Nanobody mutations at the surface of a Streptomyces AraC family regulator

The target is an AraC family transcriptional regulator from Streptomyces, possibly a single domain of it. Every structure and effect on binding below comes from a computer model, with nothing measured in the laboratory.

Target sequence: RAGRQVGLSDRQFAAVRELIDARLSEPLSLEDLASAAGLGVSQFARRFKARVGCPPHRYLVRVRVEQAARLLRAGSMPIAQVAAACGFSHQEHLSRVVRAHFGTTPAALRREG

Starting nanobody: QVQLVESGGGLVQPGGSLRLSCAASGFTFGIYAMGWFRQDPGKEREFVAALIWYSGYTAYADSVKGRFTISRDNAKNTLYLQMNNPKPEDTAVYYCAREGSFGNIRRRETYGYWGQGTQVTVSS

This is the structural model for those sequences.
Amino acid sequence: RAGRQVGLSDRQFAAVRELIDARLSEPLSLEDLASAAGLGVSQFARRFKARVGCPPHRYLVRVRVEQAARLLRAGSMPIAQVAAACGFSHQEHLSRVVRAHFGTTPAALRREG
Amino acid sequence: QVQLVESGGGLVQPGGSLRLSCAASGFTFGIYAMGWFRQDPGKEREFVAALIWYSGYTAYADSVKGRFTISRDNAKNTLYLQMNNPKPEDTAVYYCAREGSFGNIRRRETYGYWGQGTQVTVSS
């Protein structure tokens, strides 16, 4: 019987979030996240989406861009350094994602702070 | 099923204050962005404020910045809009909304779930 797919448990999600927080500035693969939850990649992706409502990579990008926004508003760290601290490959990459999620630019977020 | 119920609307004098509430149910509240939009008759819903629940990040329309504050209460699964120093131009129906999928939190199209709205009238 088709029904709502079972999502990650609270413990599994907490483990994934803890890994993301600890390694935010570093590359994180789907395999890394799945291992934190104690699942194979395919099962992890399905259960993560069932719990969170989006694929793991989109969630990771959201966490990174939110942290970047906090850094931009809180201080004067160079934008390239903010990008590196949050796991973005280049300043342009951060700028594109900031626009996609906040409808503005890193410079504008800095002026808001 | 997702339900959003606004309350707290009504008549307020310029320079006064009013707090809108949005009680949310039917989902895990903490992982979604939520927002307030407002609508004049015959116009599209206009962005007022948004909060990304997990991080606490907030964004405001320029027209309300410094006067309105969006906030949340995790224990009550409730989103608030504190409206200080309201102006006649703030008169509108105010809607609570929840993100349908992750996207630009300032855009109406990002939001897939909406309350019925609560009227706020600022006397002139």

Residues are numbered sequentially along each chain, without an antibody numbering scheme. The nanobody sits against a mostly helical surface. In CDR1, Y32 hydrogen-bonds to the backbone of target V52. CDR2 runs from target R17 across E66 to R73 and L109. In CDR3, E99 forms a salt bridge with target R62, binder F102 rests against target V52, C54, Y59 and R62, and residues 104 to 106 hydrogen-bond to the target backbone from A100 to F102.

Mutations are always in the binder. Each step is made on, and compared with, the current lead: the best design so far, initially the starting nanobody.

Step 1. What does G103Y + I105L do in CDR3? Prediction: affinity falls sharply, and the mutations are dropped. Binder G103 has a backbone hydrogen bond to target R62, while I105 pairs with the backbone of target H101 and lies against target F102. The variant cannot be placed reliably. A tyrosine may crowd a spot suited to glycine, though the leucine could also contribute.

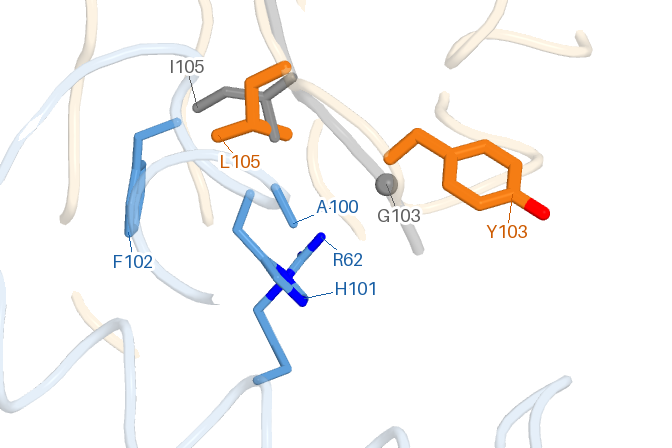
G103Y + I105L laid onto the earlier pose, with old side chains gray, new ones orange, and target R62, A100, H101 and F102 blue. Here and below, any dashes link polar atoms that lie close in one sampled model; the text goes by what most predictions agree on, which may be fewer bonds.

Step 2. How does Y57P + T58I + S101V fare? Prediction: it is expected to be a much weaker binder, so the lead stands. In CDR2, Y57 covers target A69, R73, F102 and L109, and T58 grazes R73; S101 in CDR3 makes no lasting contact. No dependable binding arrangement emerges. Proline might distort CDR2, but its effect is not isolated.

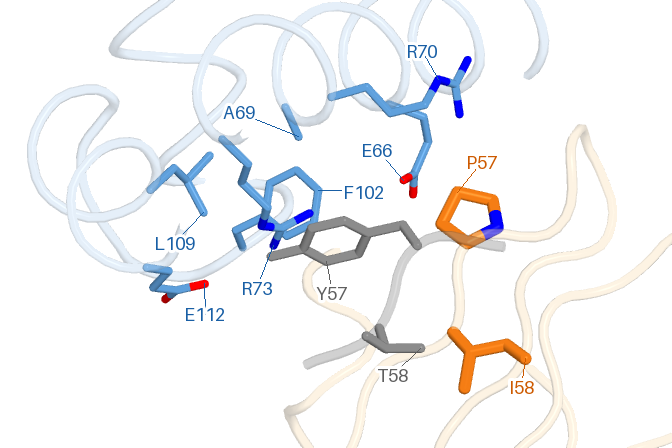
Y57P and T58I near target A69, R73, F102 and L109.

Step 3. What follows from I52N + T58S + G103N? Prediction: affinity drops steeply, and none is kept. I52 in CDR2 leans on target R62, E66 and F102, T58 is peripheral, and binder G103 bonds to R62. The variant's position is uncertain. Lost nonpolar contact at 52 and added bulk at 103 are both possible causes.

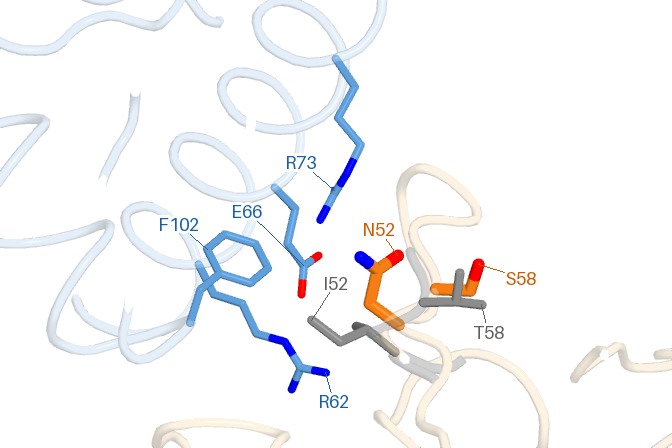
I52N and T58S with target R62, E66, R73 and F102.

Step 4. What is the effect of Y57K + T58Y + F102R? Prediction: a far weaker binder is expected, and the lead is unchanged. The rings of binder Y57 and F102 both press against the target, and the model finds no convincing fit without them. The new positive charges may be unwelcome near target R73, R58 and R62, although the three mutations cannot be separated.

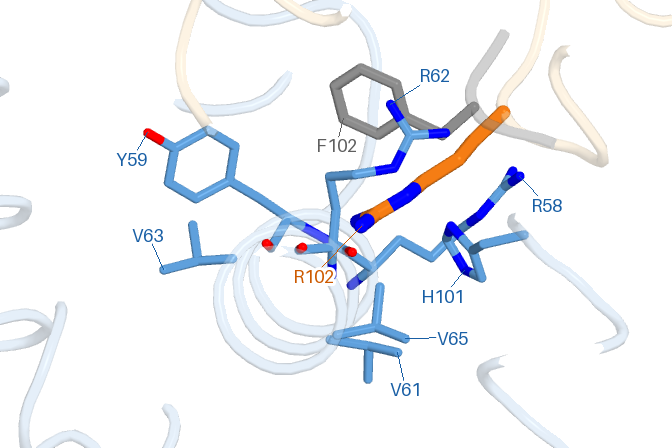
F102R laid onto the earlier pose, near target R58, Y59, R62 and H101.

Step 5. Where does Y54D + T58W + E99Y leave the design? Prediction: affinity falls a long way, and the variant is discarded. Y54 in CDR2 touches and hydrogen-bonds to target R17, and E99 pairs with target R62. The new complex is poorly defined. Tyrosine cannot replace that salt bridge, a plausible cost, but the other mutations may share responsibility.

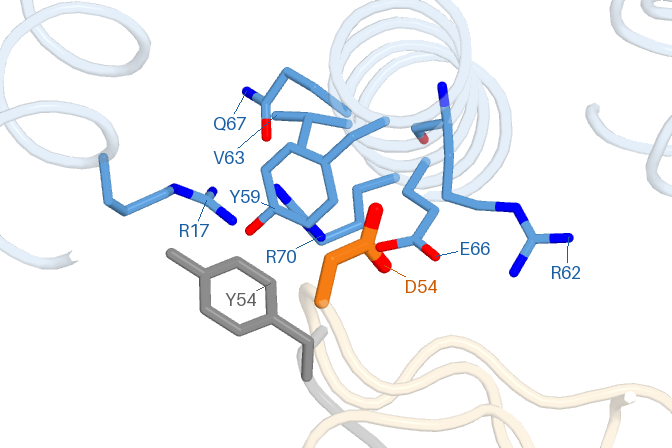
Y54D laid onto the earlier pose, among target R17, E66, Q67 and R70.

Step 6. What does S55D do by itself? Prediction: affinity is much lower, so serine stays. This CDR2 residue sits against target E66, and with aspartate the nanobody has no settled placement. Putting one carboxylate beside another probably causes repulsion.

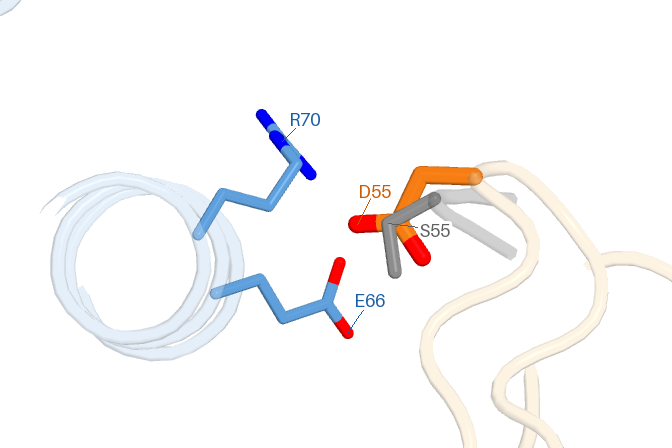
S55D laid onto the earlier pose, beside target E66 and R70.

Step 7. How does Y32D + Y54F compare? Prediction: it is expected to bind more weakly and is set aside. The two tyrosines hydrogen-bond to the target, Y32 to the V52 backbone and Y54 to R17. Both hydroxyls are removed, and no trustworthy arrangement results. Either loss could matter.

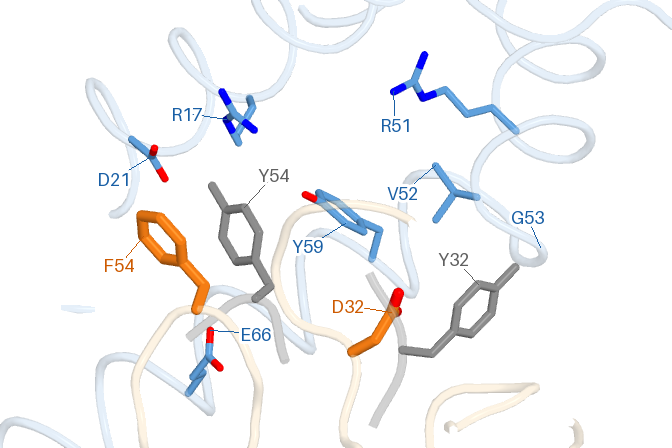
Y32D + Y54F with target R17, R51, V52 and E66.

Step 8. What happens with Y57V? Prediction: affinity rises, and this becomes the current lead. Where tyrosine spans target A69, R73, F102 and L109, valine touches only target F102. Fewer contacts do not explain a gain. Perhaps a compact hydrophobic group lets CDR2 settle more comfortably.

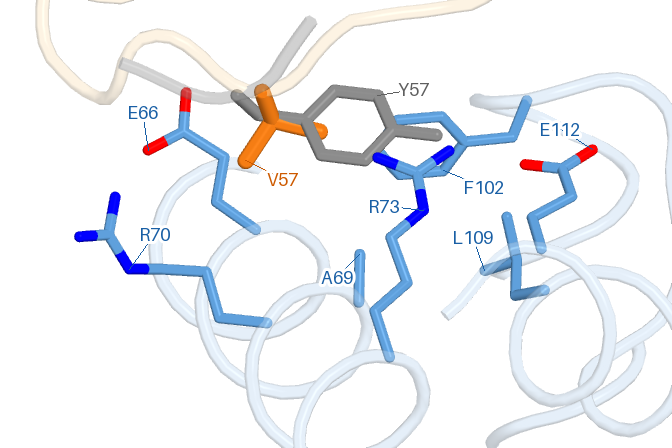
Y57V near target A69, R73, F102 and L109.

Step 9. With V57 in place, what does S55I + G103A + N104Y do? Prediction: affinity falls heavily, and the lead holds. S55 adjoins target E66, binder G103 bonds to target R62, and N104 bonds to the backbone of target A100 and G103. The variant has no clear docking position. All three residues grow, so crowding is plausible, but where is unknown.

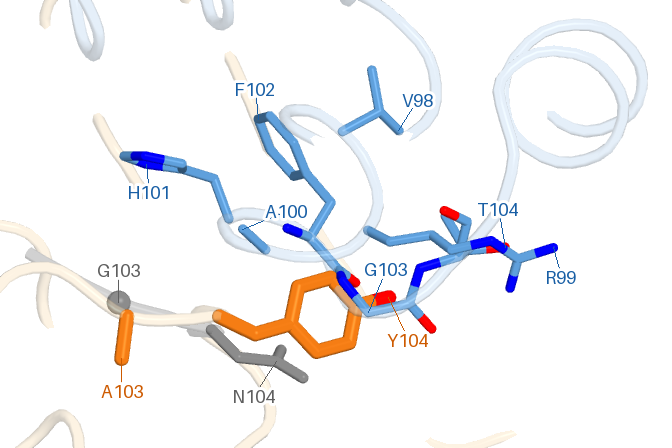
G103A and N104Y laid onto the earlier pose, near target R99, A100, H101 and G103.

Step 10. What comes of Y32K? Prediction: the nanobody is expected to be a much weaker binder, so Y32 remains. Tyrosine reaches the backbone of target V52, whereas the lysine variant cannot be positioned with confidence. A flexible, charged chain seems a poor substitute for a rigid ring that holds a hydroxyl in place.

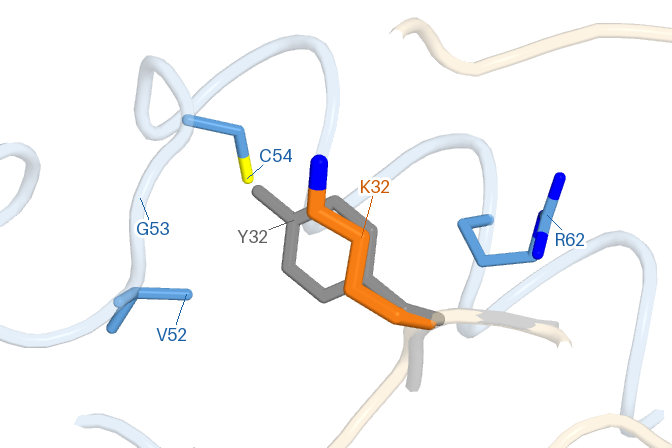
Y32K laid onto the earlier pose, near target V52, G53, C54 and R62.

Step 11. How does I52S + G100Q fare? Prediction: a stronger binder is expected, and both mutations join the current lead. I52 rests on target E66 and F102, while S52 hydrogen-bonds to E66. Binder Y54 gains a hydrogen bond to target Q67, and the S55 backbone gains bonds to target E66 and R73. A small hydroxyl plausibly suits the glutamate. Position 100 in CDR3 has no steady contact before or after, but an indirect contribution remains possible.

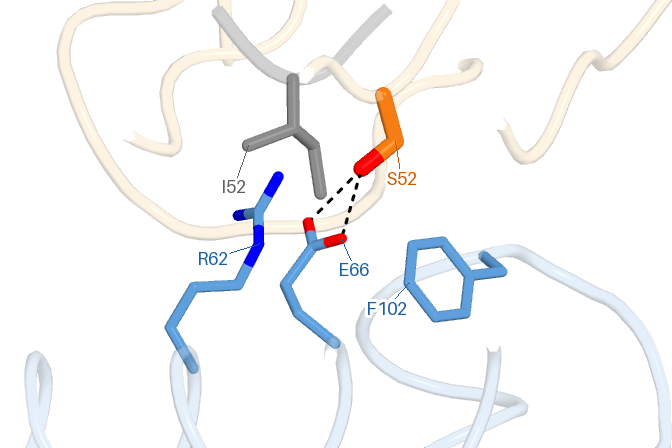
I52S with target R62, E66 and F102.

Step 12. What does A33L + S52G change? Prediction: affinity falls, and neither is retained. Position 33 in CDR1 goes from brushing target R62 to brushing H101, and glycine gives up serine's bond to target E66. The nanobody shifts: I31 meets target F13 and W53 meets Y59 and R62, but Y54 loses Q67 and R70, and S55 loses a bond to E66. The new packing apparently fails to compensate, whichever mutation drives the shift.

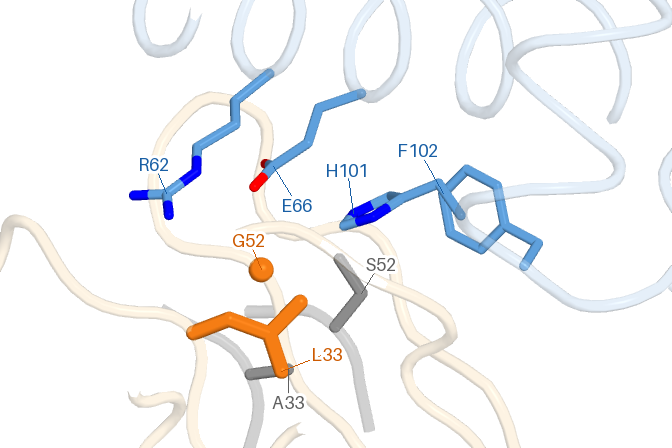
A33L + S52G with target R62, E66, H101 and F102.

Step 13. What is the result of Y54E + N104E? Prediction: affinity is far lower, and the lead stays. Y54 now lies against target E66 and R70 and bonds to Q67, while N104 pairs with the backbone of target A100. The model cannot settle on a complex. Glutamate at 54 may be repelled by E66, though the CDR3 mutation could also be costly.

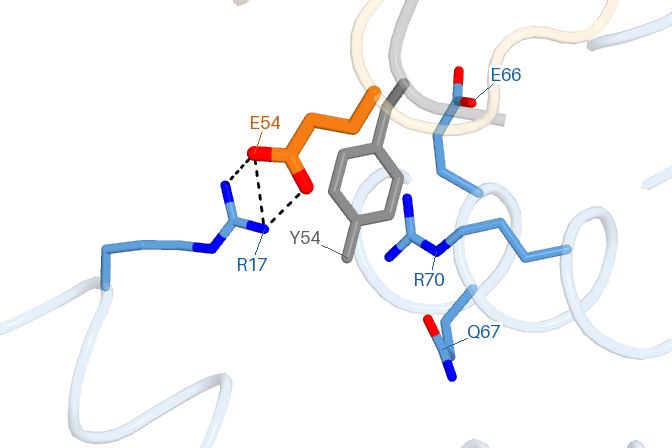
Y54E near target R17, E66, Q67 and R70.

Step 14. What does W53F + Y54S + T110A do? Prediction: affinity rises, and all three pass into the current lead. W53 in CDR2 has no stable contact, but F53 nestles against target R62 and E66 and bonds to E66 through its backbone. S54 trades tyrosine's contacts for backbone bonds to target E66 and R70, plus a side-chain bond to E66. S52 also reaches target F102, and S55 reaches R70. Position 110 in CDR3 has no lasting contact either way. Smaller residues may let CDR2 approach the helix more closely, but the gain belongs to the set.

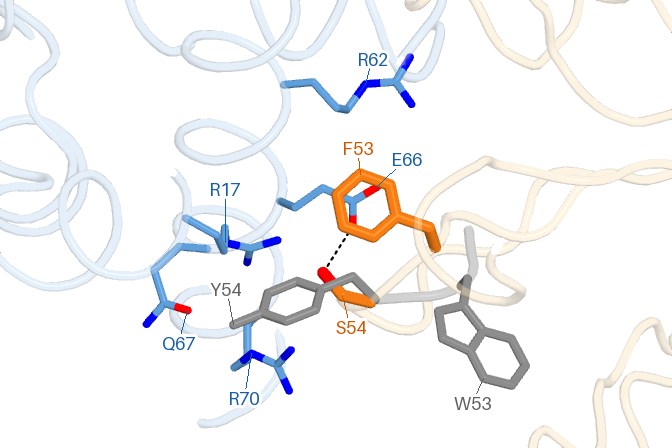
W53F and Y54S with target R62, E66, Q67 and R70.

Step 15. What does Y32D do alone in this lead? Prediction: it is expected to be a weaker binder, and tyrosine is kept. Aspartate loses the bond to target V52 and only skims R62. Binder I31 and S54 gain packing on target Y59 and E66, respectively, but S52 leaves target F102, and F53 loses its R62 contact and E66 bond. Since both charges fare poorly here, tyrosine's shape and reach probably matter.

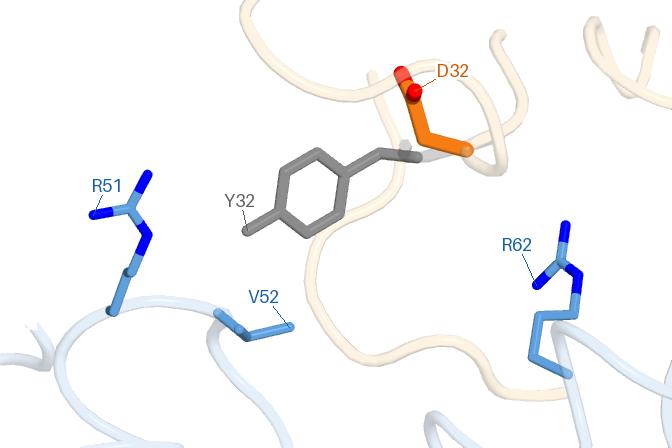
Y32D near target R51, V52 and R62.

Step 16. How does F53R + I105L compare? Prediction: affinity falls sharply, and the variant is rejected. R53 keeps contact with target E66 but loses R62, perhaps through charge repulsion. L105 preserves isoleucine's contacts and adds packing on target H101. Binder F102 moves from target V52 and C54 toward V61 and H101, binder G103 gains a bond to H101, and S54 loses one to E66. Unseating that CDR3 ring may be the main cost, and either mutation could cause it.

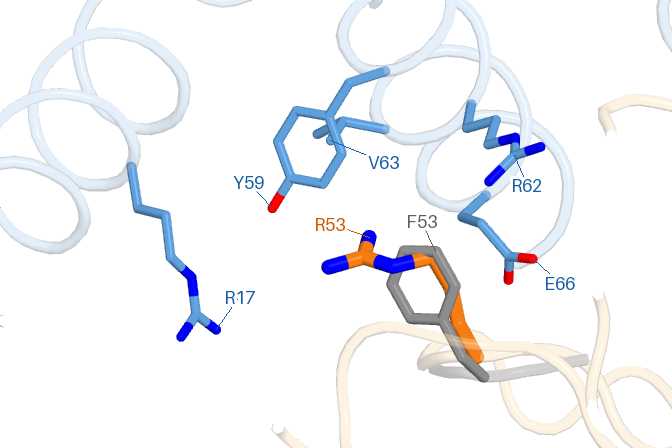
F53R with target Y59, R62, V63 and E66.

Step 17. What follows from S54L + R106I? Prediction: a far weaker binder is expected, so the lead is unchanged. L54 merely rests on target E66, without serine's bonds to E66 and R70. R106 in CDR3 bonds to the backbone of target F102 and lies against target G103, whereas isoleucine hardly reaches either. F53 also loses its E66 bond, and S55 leaves target A69 and R70. Nonpolar side chains seem unable to sustain these polar contacts, though their separate costs are unknown.

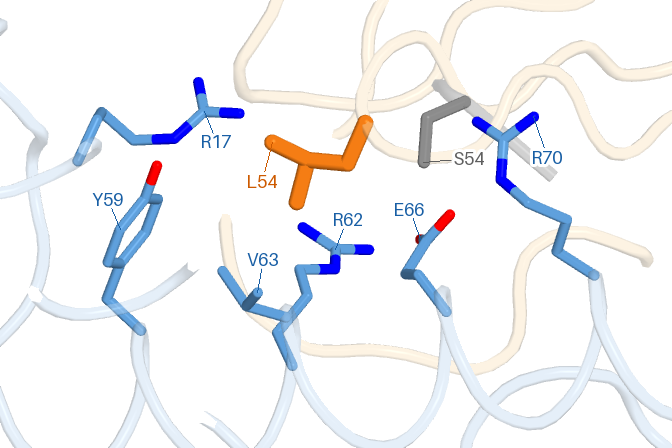
S54L near target R62, V63, E66 and R70.

The best design overall comes from step 14 and carries I52S + W53F + Y54S + Y57V + G100Q + T110A. It is predicted to bind far more strongly than the starting nanobody, with a confidently modelled interface.

Final nanobody: QVQLVESGGGLVQPGGSLRLSCAASGFTFGIYAMGWFRQDPGKEREFVAALSFSSGVTAYADSVKGRFTISRDNAKNTLYLQMNNPKPEDTAVYYCAREQSFGNIRRREAYGYWGQGTQVTVSS

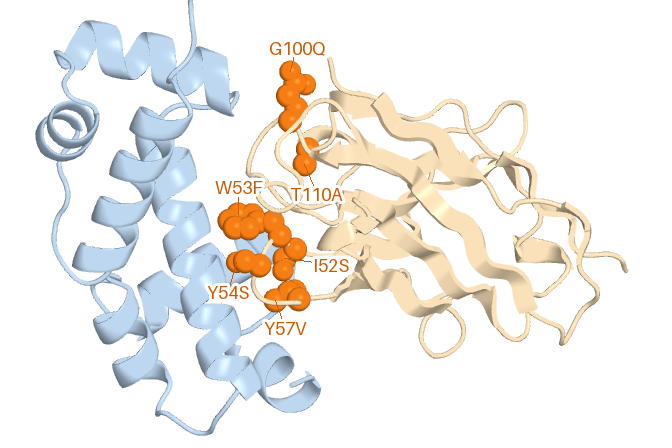
The whole final complex, with the target pale blue, the binder pale orange, and side chains that differ from the start as orange spheres.

What does this target want from a binder? Along its helix bearing E66, R70 and R73, the predictions favor a compact CDR2. Serines at 52, 54 and 55 all hydrogen-bond to target E66, F53 lies against R62 and E66, and a small hydrophobic V57 meets target F102 and L109.

They also favor keeping Y32 for the backbone of target V52, an acidic E99 for R62, and an aromatic binder F102 against target V52, C54, R58, Y59 and R62. Binder G103 bonds to R62, while N104, I105 and R106 follow the target backbone from A100 to F102. These CDR3 residues change only in combinations, so their individual importance is inferred.

The clearest things to avoid are aspartate at 55, beside target E66, and aspartate or lysine at 32. Combinations that enlarge binder G103, put an acid or leucine at 54, or put arginine at 53 or 102 are also predicted to weaken binding. Overall, the predictions favor small hydrogen-bonding groups around E66 over extra bulk, with the CDR3 contacts left intact.